The target is a bacterial ABM domain-containing protein. The modelled site spans a helical stretch, a loop and the neighbouring strands, mixing charged side chains with hydrophobic ones.

Target sequence: MHRIAKIKVDAKQLDVYKSLLNEQMNTAIKVEPGVLSYTAVADKKDATSIIIFEVYASVEAYQSHILTPHFKKYKDAVKDMVLSLELIDTDVVCQAKKENF

Starting antibody Fv: VH: EVQLVQSGAEVKKPGASVKVSCKASGYTFTNRNMHWVRQAPGQGLEWIGYIDPEKGKTTYRRKFQGRVTMTADTSTSTVYMELSSLRSEDTAVYYCARGNTISGRLGYWGQGTLVTVSS VL: DVQVTQSPSSLSASVGDRVTITCRSSQSLDPLDGPLGLSWYLHKPGKAPQLLIYEAIYQDSGVPDRFSGSGSGTDFTLTISSLQPEDFATYYCQQFSNDLATFGQGTKVEIK

Structure prediction before any mutation:
Amino acid sequence: MHRIAKIKVDAKQLDVYKSLLNEQMNTAIKVEPGVLSYTAVADKKDATSIIIFEVYASVEAYQSHILTPHFKKYKDAVKDMVLSLELIDTDVVCQAKKENF
Amino acid sequence: EVQLVQSGAEVKKPGASVKVSCKASGYTFTNRNMHWVRQAPGQGLEWIGYIDPEKGKTTYRRKFQGRVTMTADTSTSTVYMELSSLRSEDTAVYYCARGNTISGRLGYWGQGTLVTVSS
Amino acid sequence: DVQVTQSPSSLSASVGDRVTITCRSSQSLDPLDGPLGLSWYLHKPGKAPQLLIYEAIYQDSGVPDRFSGSGSGTDFTLTISSLQPEDFATYYCQQFSNDLATFGQGTKVEIK
């Protein structure tokens, strides 16, 4: 399951948001076998526009992820910092990286 | 601390209009939509609509189309709801509530404004 | 237009009882389509409504742990695991989709 999340963040709370997002993503990778990859980037021309590339092992892995304590903690902490959220389901066209990257 | 402070109670005659204000503080006013919800005596909660204060976009329940107008003044962080052609069944407590576009949750509410419509 | 119907319309219970309230939406809600537009509120006379649960399952800040939400599709449940004296109130579910919100008719919880 490959998904893109587009998040617009309140500029006044951006640094706090990024810290909370980083903690949630690293915890999920460490403790959830079904969370395979996260890449979160910010637009250099607008740091409040964040895009996350998300890879889950299955739909069931995603459904489990959103019920975890660490995701619920993140969700509650950022609820007044997130201005908009768009989730885009995707099909893989290509997924390539160097062996030791 | 998010606060929503509404204007005071109103008494109106049928056919008149009422304009209720909701002044917001404790957050960036243009970051969230403002919803209006009413409760008539002995009735449940009834959603009226919302305004996006940044763009001025409004969405109203069909029942209120043509009678309700919501506006926002970003210089005072205030939303207004005007209801025209008042009837006795419009007697209710009117609440403003801060929502979002993600799930429509109404996490912060004003204290309510009683509007009484009587002859 | 989406309709939401609560059950029961009222109930009587004792302090310490487990209470369940159901909400049925005329439109199926799928968590894979994004955050569920389903919220639960507590309302006492003379006070503004209070958000309890958002996106069907998340407690709002400061809401006691005895309140939990569950469900997907058309059927949603608010559970109060051990009813307290301050929980005597009317409870509403609220659906949000296509920029429109709808409240259920309410469930009045009375202390026996």

Numbering runs sequentially along each chain, and VH or VL marks the antibody's residues. Each step mutates the template, the best design so far. All structures and binding changes come from a model's predictions for each variant, not from measurement.

## Step 1: VH R98Y and VL E55L

VH R98 forms a salt bridge with target D80, and VL E55 forms another with target K75. As for these mutations, the binder ends up with far worse predicted binding. The model cannot place it reliably. Losing both charge pairs is the likely cause, though their shares cannot be separated.

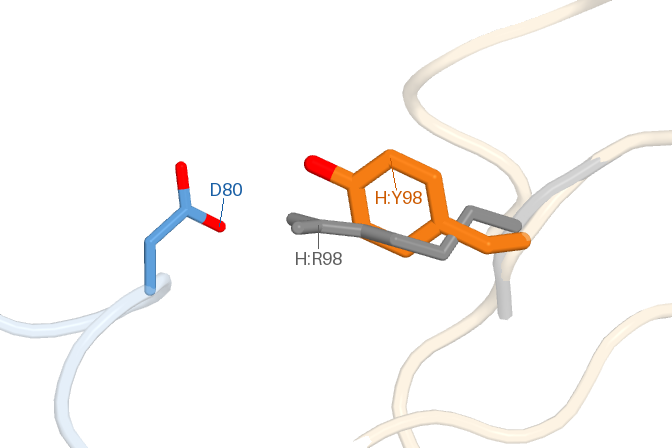
VH R98Y laid onto the template's pose, with the old side chain gray, the new one orange and target D80 blue. Here and below, any dashes link polar atoms that lie close in one sampled model; a bond that most other predictions lack is treated as absent in the text.

## Step 2: VH R98Y and VL P31R/Y54M/I57W

VH R98 pairs with target D80, and framework residue VL Y54 rests against target K75 and K79. VL P31 grazes target Y62, and VL I57 brushes target I66 and L67. This combination is predicted to hurt binding badly. No dependable pose emerges, but VH R98Y, shared with step 1, is one suspect.

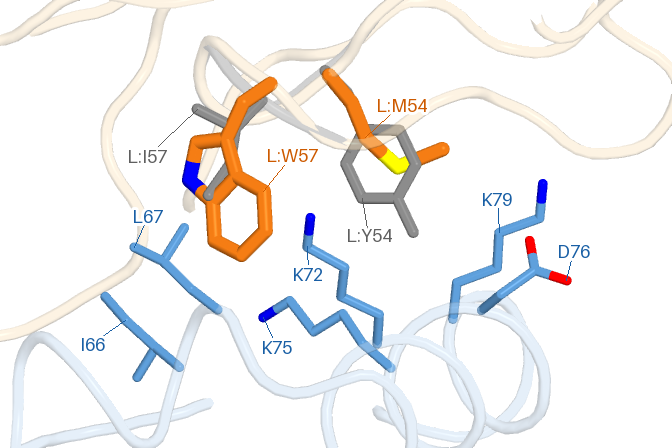
VL Y54M/I57W laid onto the template's pose, near target I66, L67, K75 and K79.

## Step 3: VH N31D and VL P35A/Y58F/D60T

VH N31 and VL P35 touch target L83 and L85 respectively, and VL D60 pairs with target K79. VL Y58 hydrogen-bonds to the target's I66 backbone and lies against its F71, K72 and K75. With these mutations introduced, predicted affinity falls sharply. The pose is uncertain, although removing a hydroxyl and a paired charge could plausibly contribute.

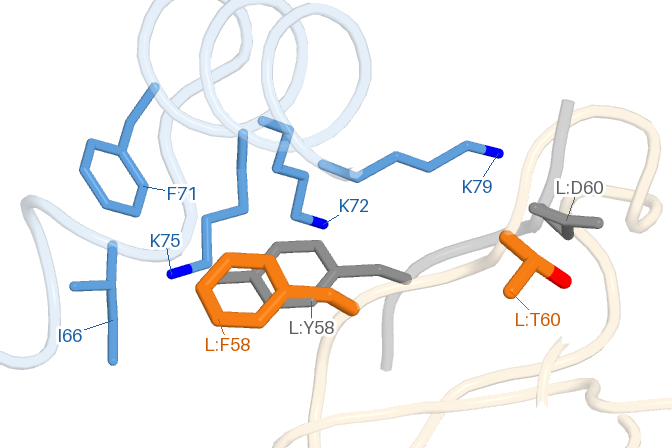
VL Y58F/D60T with target I66, F71, K72, K75 and K79.

## Step 4: VH L106F and VL P35K

VH L106 makes no lasting contact, while VL P35 sits against target L85. The binder ends up binding about as well as before in the model, and the template stays. Neither new side chain engages the target steadily. Elsewhere, gains and losses may cancel: VL L36 meets target L87, for example, while VL L32 loses its backbone hydrogen bond to target R3.

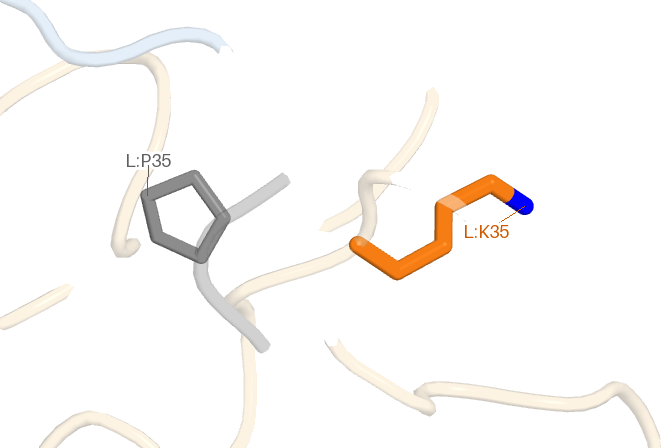
VL P35K, with the old binder laid onto the new pose and no target residue close enough to draw.

## Step 5: VH R32V/R98K and VL P35E/Y58E

VH R32 hydrogen-bonds to the backbone of target K79 and V82, and VH R98 pairs with target D80. VL P35 touches target L85, and VL Y58 covers the target's helical patch of F71, K72 and K75. This set is expected to hurt binding severely. The model finds no convincing arrangement, perhaps because glutamates replace two packing rings while valine cannot supply arginine's hydrogen bonds.

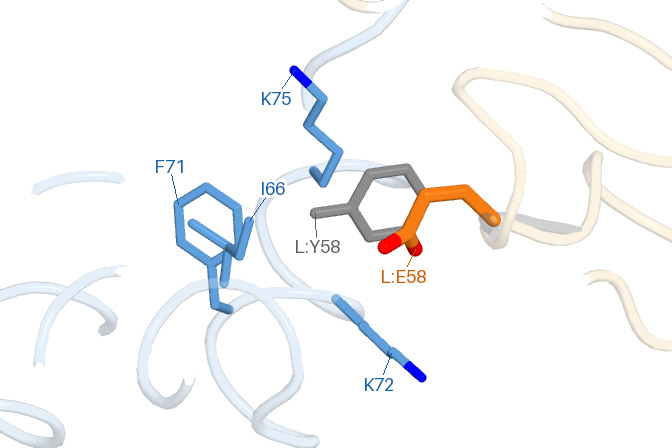
VL Y58E laid onto the template's pose, beside target I66, F71, K72 and K75.

## Step 6: VL Y58K/S61T

VL Y58 covers that same patch, and VL S61 hydrogen-bonds to target D76 and K79. With both replaced, computed affinity drops steeply. The new contacts are unresolved. Lysine probably fits poorly beside target K72 and K75, though threonine's extra methyl group may also matter.

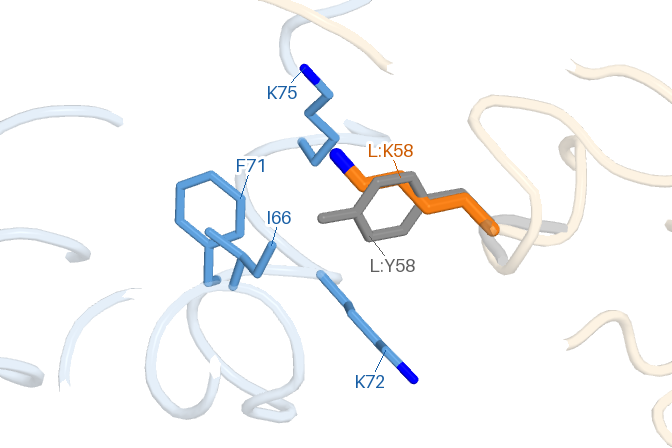
VL Y58K laid onto the template's pose, beside target I66, F71, K72 and K75.

## Step 7: VH R32H/I102V and VL D33L/L38P

VH R32 bonds to the backbone of target K79 and V82, and VH I102 lies against target V82, S84 and L85. Neither VL position has a steady contact. As for this set, the binder ends up with better predicted binding and becomes the template.

VH H32 only grazes target D80, while VH V102 keeps target S84 and L85. VL L33 brushes target L87, and VL P38 stays out of contact. These contacts do not explain the gain, and no single mutation can take the credit.

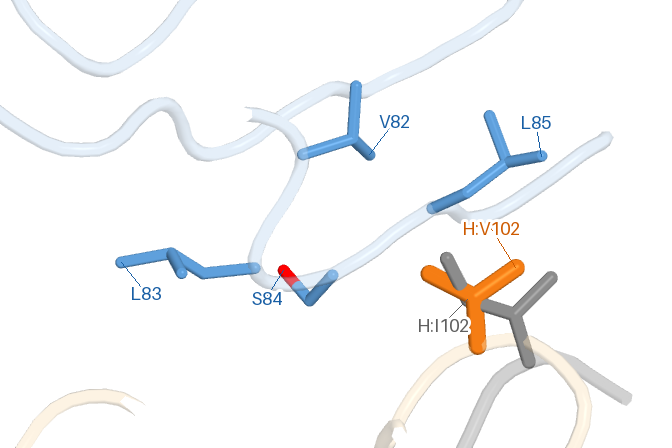
VH I102V with target V82, L83, S84 and L85.

## Step 8: VH K57E and VL L33T

VH K57 has no regular target partner, and VL L33 lightly touches target L87. This pair leaves predicted binding about the same and is not kept. VH E57 remains unengaged and VL T33 makes the same glancing contact, suggesting that neither side chain contributes much.

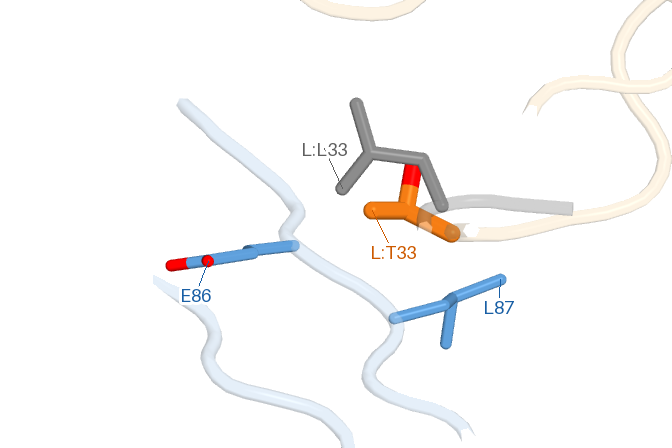
VL L33T with target E86 and L87.

## Step 9: VL Y54N/S61K

VL Y54 leans on target K75 and K79, while VL S61 bonds to target D76 and K79. With these mutations introduced, modelled affinity falls a long way. No trustworthy pose remains. Losing the aromatic ring and putting a long cation near target K79 are both plausible causes.

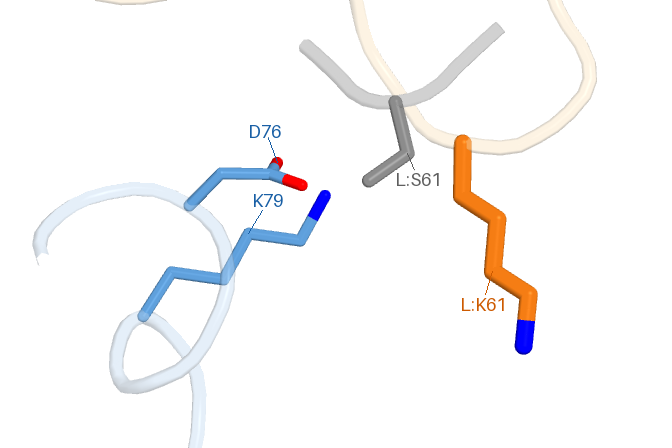
VL S61K with target D76 and K79.

## Step 10: VH T101P and VL L36G

VH T101 hydrogen-bonds to the backbone of target L83, and VL L36 has no persistent contact. The binder ends up binding better in the prediction, so both mutations join the template. VH P101 trades the hydrogen bond for packing against target L83. VH V102 gains target V82, while VL I57 loses packing against target I66. Proline may hold CDR-H3 in a suitable shape, but the glycine could also contribute.

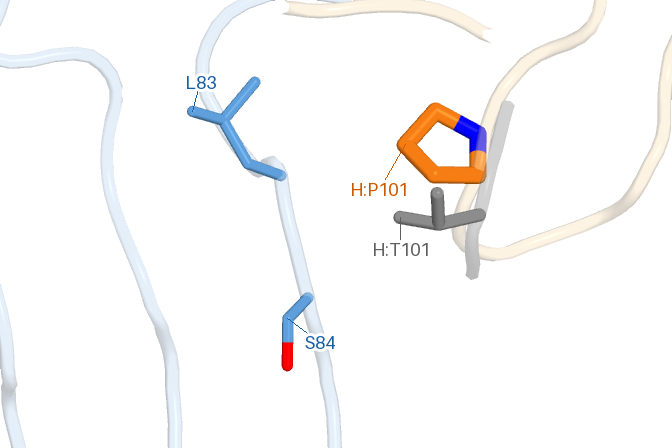
VH T101P with target L83 and S84.

## Step 11: VL Y58F/S61G

Both mutations remove hydroxyls: VL Y58 bonds to the target's I66 backbone, and VL S61 to its D76 and K79. The pair hardly changes predicted binding, and the template stands. VL F58 still covers target F71, K72 and K75, and VL G61 reaches target D76 through its backbone. The ring at VL 58 therefore seems more important than its hydroxyl, hinting that other mutations drove the loss in step 3.

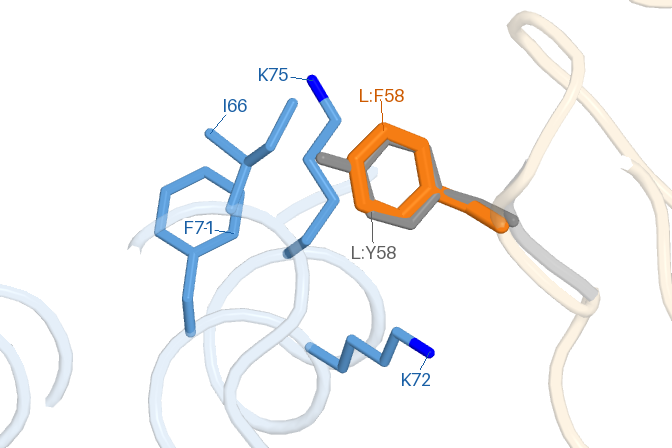
VL Y58F with target I66, F71, K72 and K75.

## Step 12: VL Y54Q/S61R

In this template VL Y54 rests on target K79, and VL S61 bonds to target D76 and K79. With the pair introduced, expected affinity falls heavily. VL Q54 only skims target K79. VL R61 forms a salt bridge with target D76 and hydrogen-bonds to its backbone, but brings positive charge close to target K79. Repulsion and lost packing may outweigh the new bridge.

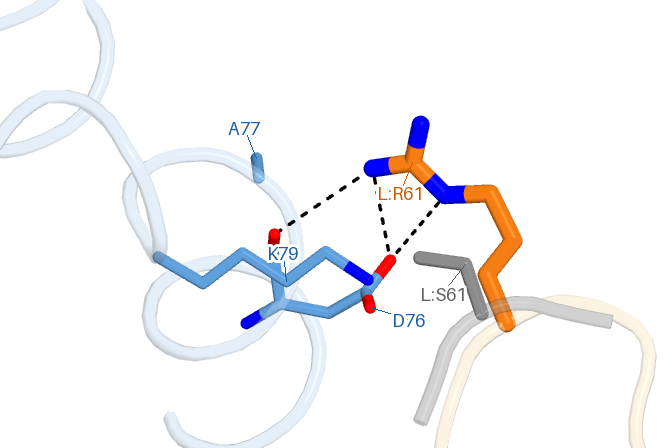
VL S61R with target D76, A77 and K79.

## Step 13: VL L33T/E55R

The backbone of VL L33 now hydrogen-bonds to target R3, and VL E55 pairs with target K75. As for these mutations, the binder ends up far worse in computed binding, with no reliable pose. Since VL L33T is tolerated on the earlier template in step 8, the charge reversal facing target K75 is the likelier cause.

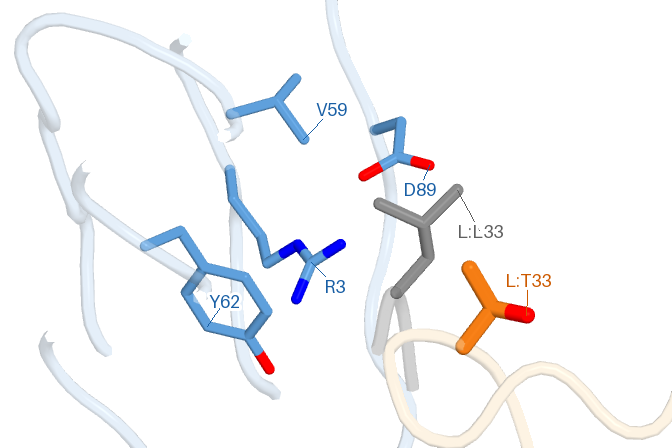
VL L33T laid onto the template's pose, near target R3, V59, Y62 and D89.

## Step 14: VH N100L and VL G34L

VH N100 hydrogen-bonds to the backbone of target K79, and VL G34 skims target R3, Y62 and L87. The two leucines greatly hurt predicted binding. Both make only faint contacts. VH H32 and V102 lose their packing against target D80 and V82 respectively, although VH Y108 gains a hydrogen bond to target D80. A lost polar anchor or added bulk may shift the loops.

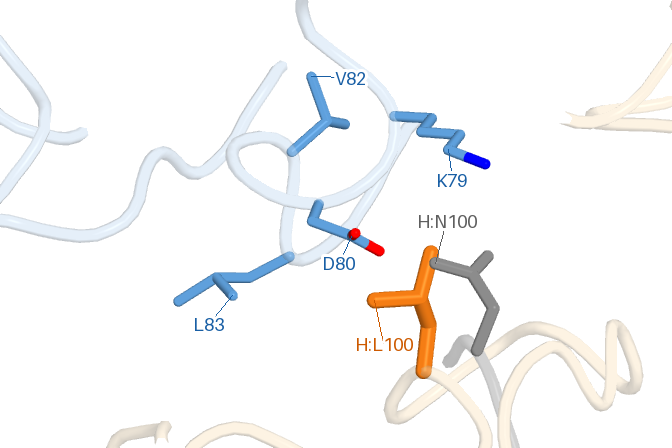
VH N100L with target K79, D80, V82 and L83.

## Step 15: VL P35K/I57L

VL P35 now rests against target L87, and VL I57 lightly touches target I66 and L67. With these mutations introduced, predicted affinity rises, and both are kept. VL K35 forms a salt bridge with target D89 despite lying near target R3, while VL L57 just brushes target L67. The bridge is a plausible reason, though the mutations are not tested separately. The same lysine finds no partner in step 4, so the intervening CDR-L1 changes may help position it.

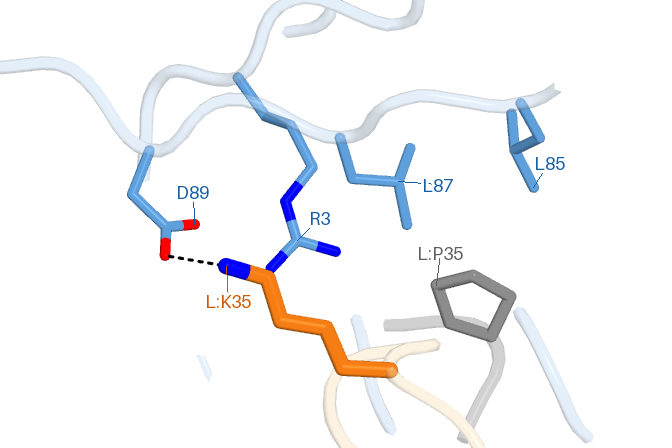
VL P35K with target R3, L85, L87 and D89.

## The final design

The best design carries VH R32H/T101P/I102V and VL D33L/P35K/L36G/L38P/I57L, and is predicted to bind far better than the starting antibody.

Final sequence: VH: EVQLVQSGAEVKKPGASVKVSCKASGYTFTNHNMHWVRQAPGQGLEWIGYIDPEKGKTTYRRKFQGRVTMTADTSTSTVYMELSSLRSEDTAVYYCARGNPVSGRLGYWGQGTLVTVSS VL: DVQVTQSPSSLSASVGDRVTITCRSSQSLDPLLGKGGPSWYLHKPGKAPQLLIYEALYQDSGVPDRFSGSGSGTDFTLTISSLQPEDFATYYCQQFSNDLATFGQGTKVEIK

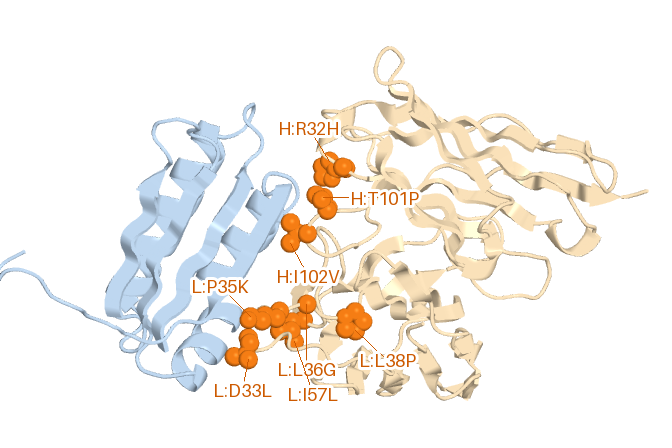
The final complex, with the target pale blue, the binder pale orange and the mutated side chains as orange spheres.

## What this target wants

The predictions favor complementary charges: VH R98 and R105 at target D80, VL E55 and D60 at target K75 and K79, and, in the remodelled loop, VL K35 at target D89. They also favor an aromatic ring at VL 58 on the helical patch and a small residue at VL 61 beside target D76. In CDR-H3, polar VH N100 holds the target's K79 backbone, while compact, nonpolar VH P101 and V102 cover target V82 through L85.

The same predictions argue against positive charge at VL 55, 58 or 61, near the target's lysines, and against replacing VL Y54, VH R98 or VH N100. Each of these warnings is inferred from mutations made in combination.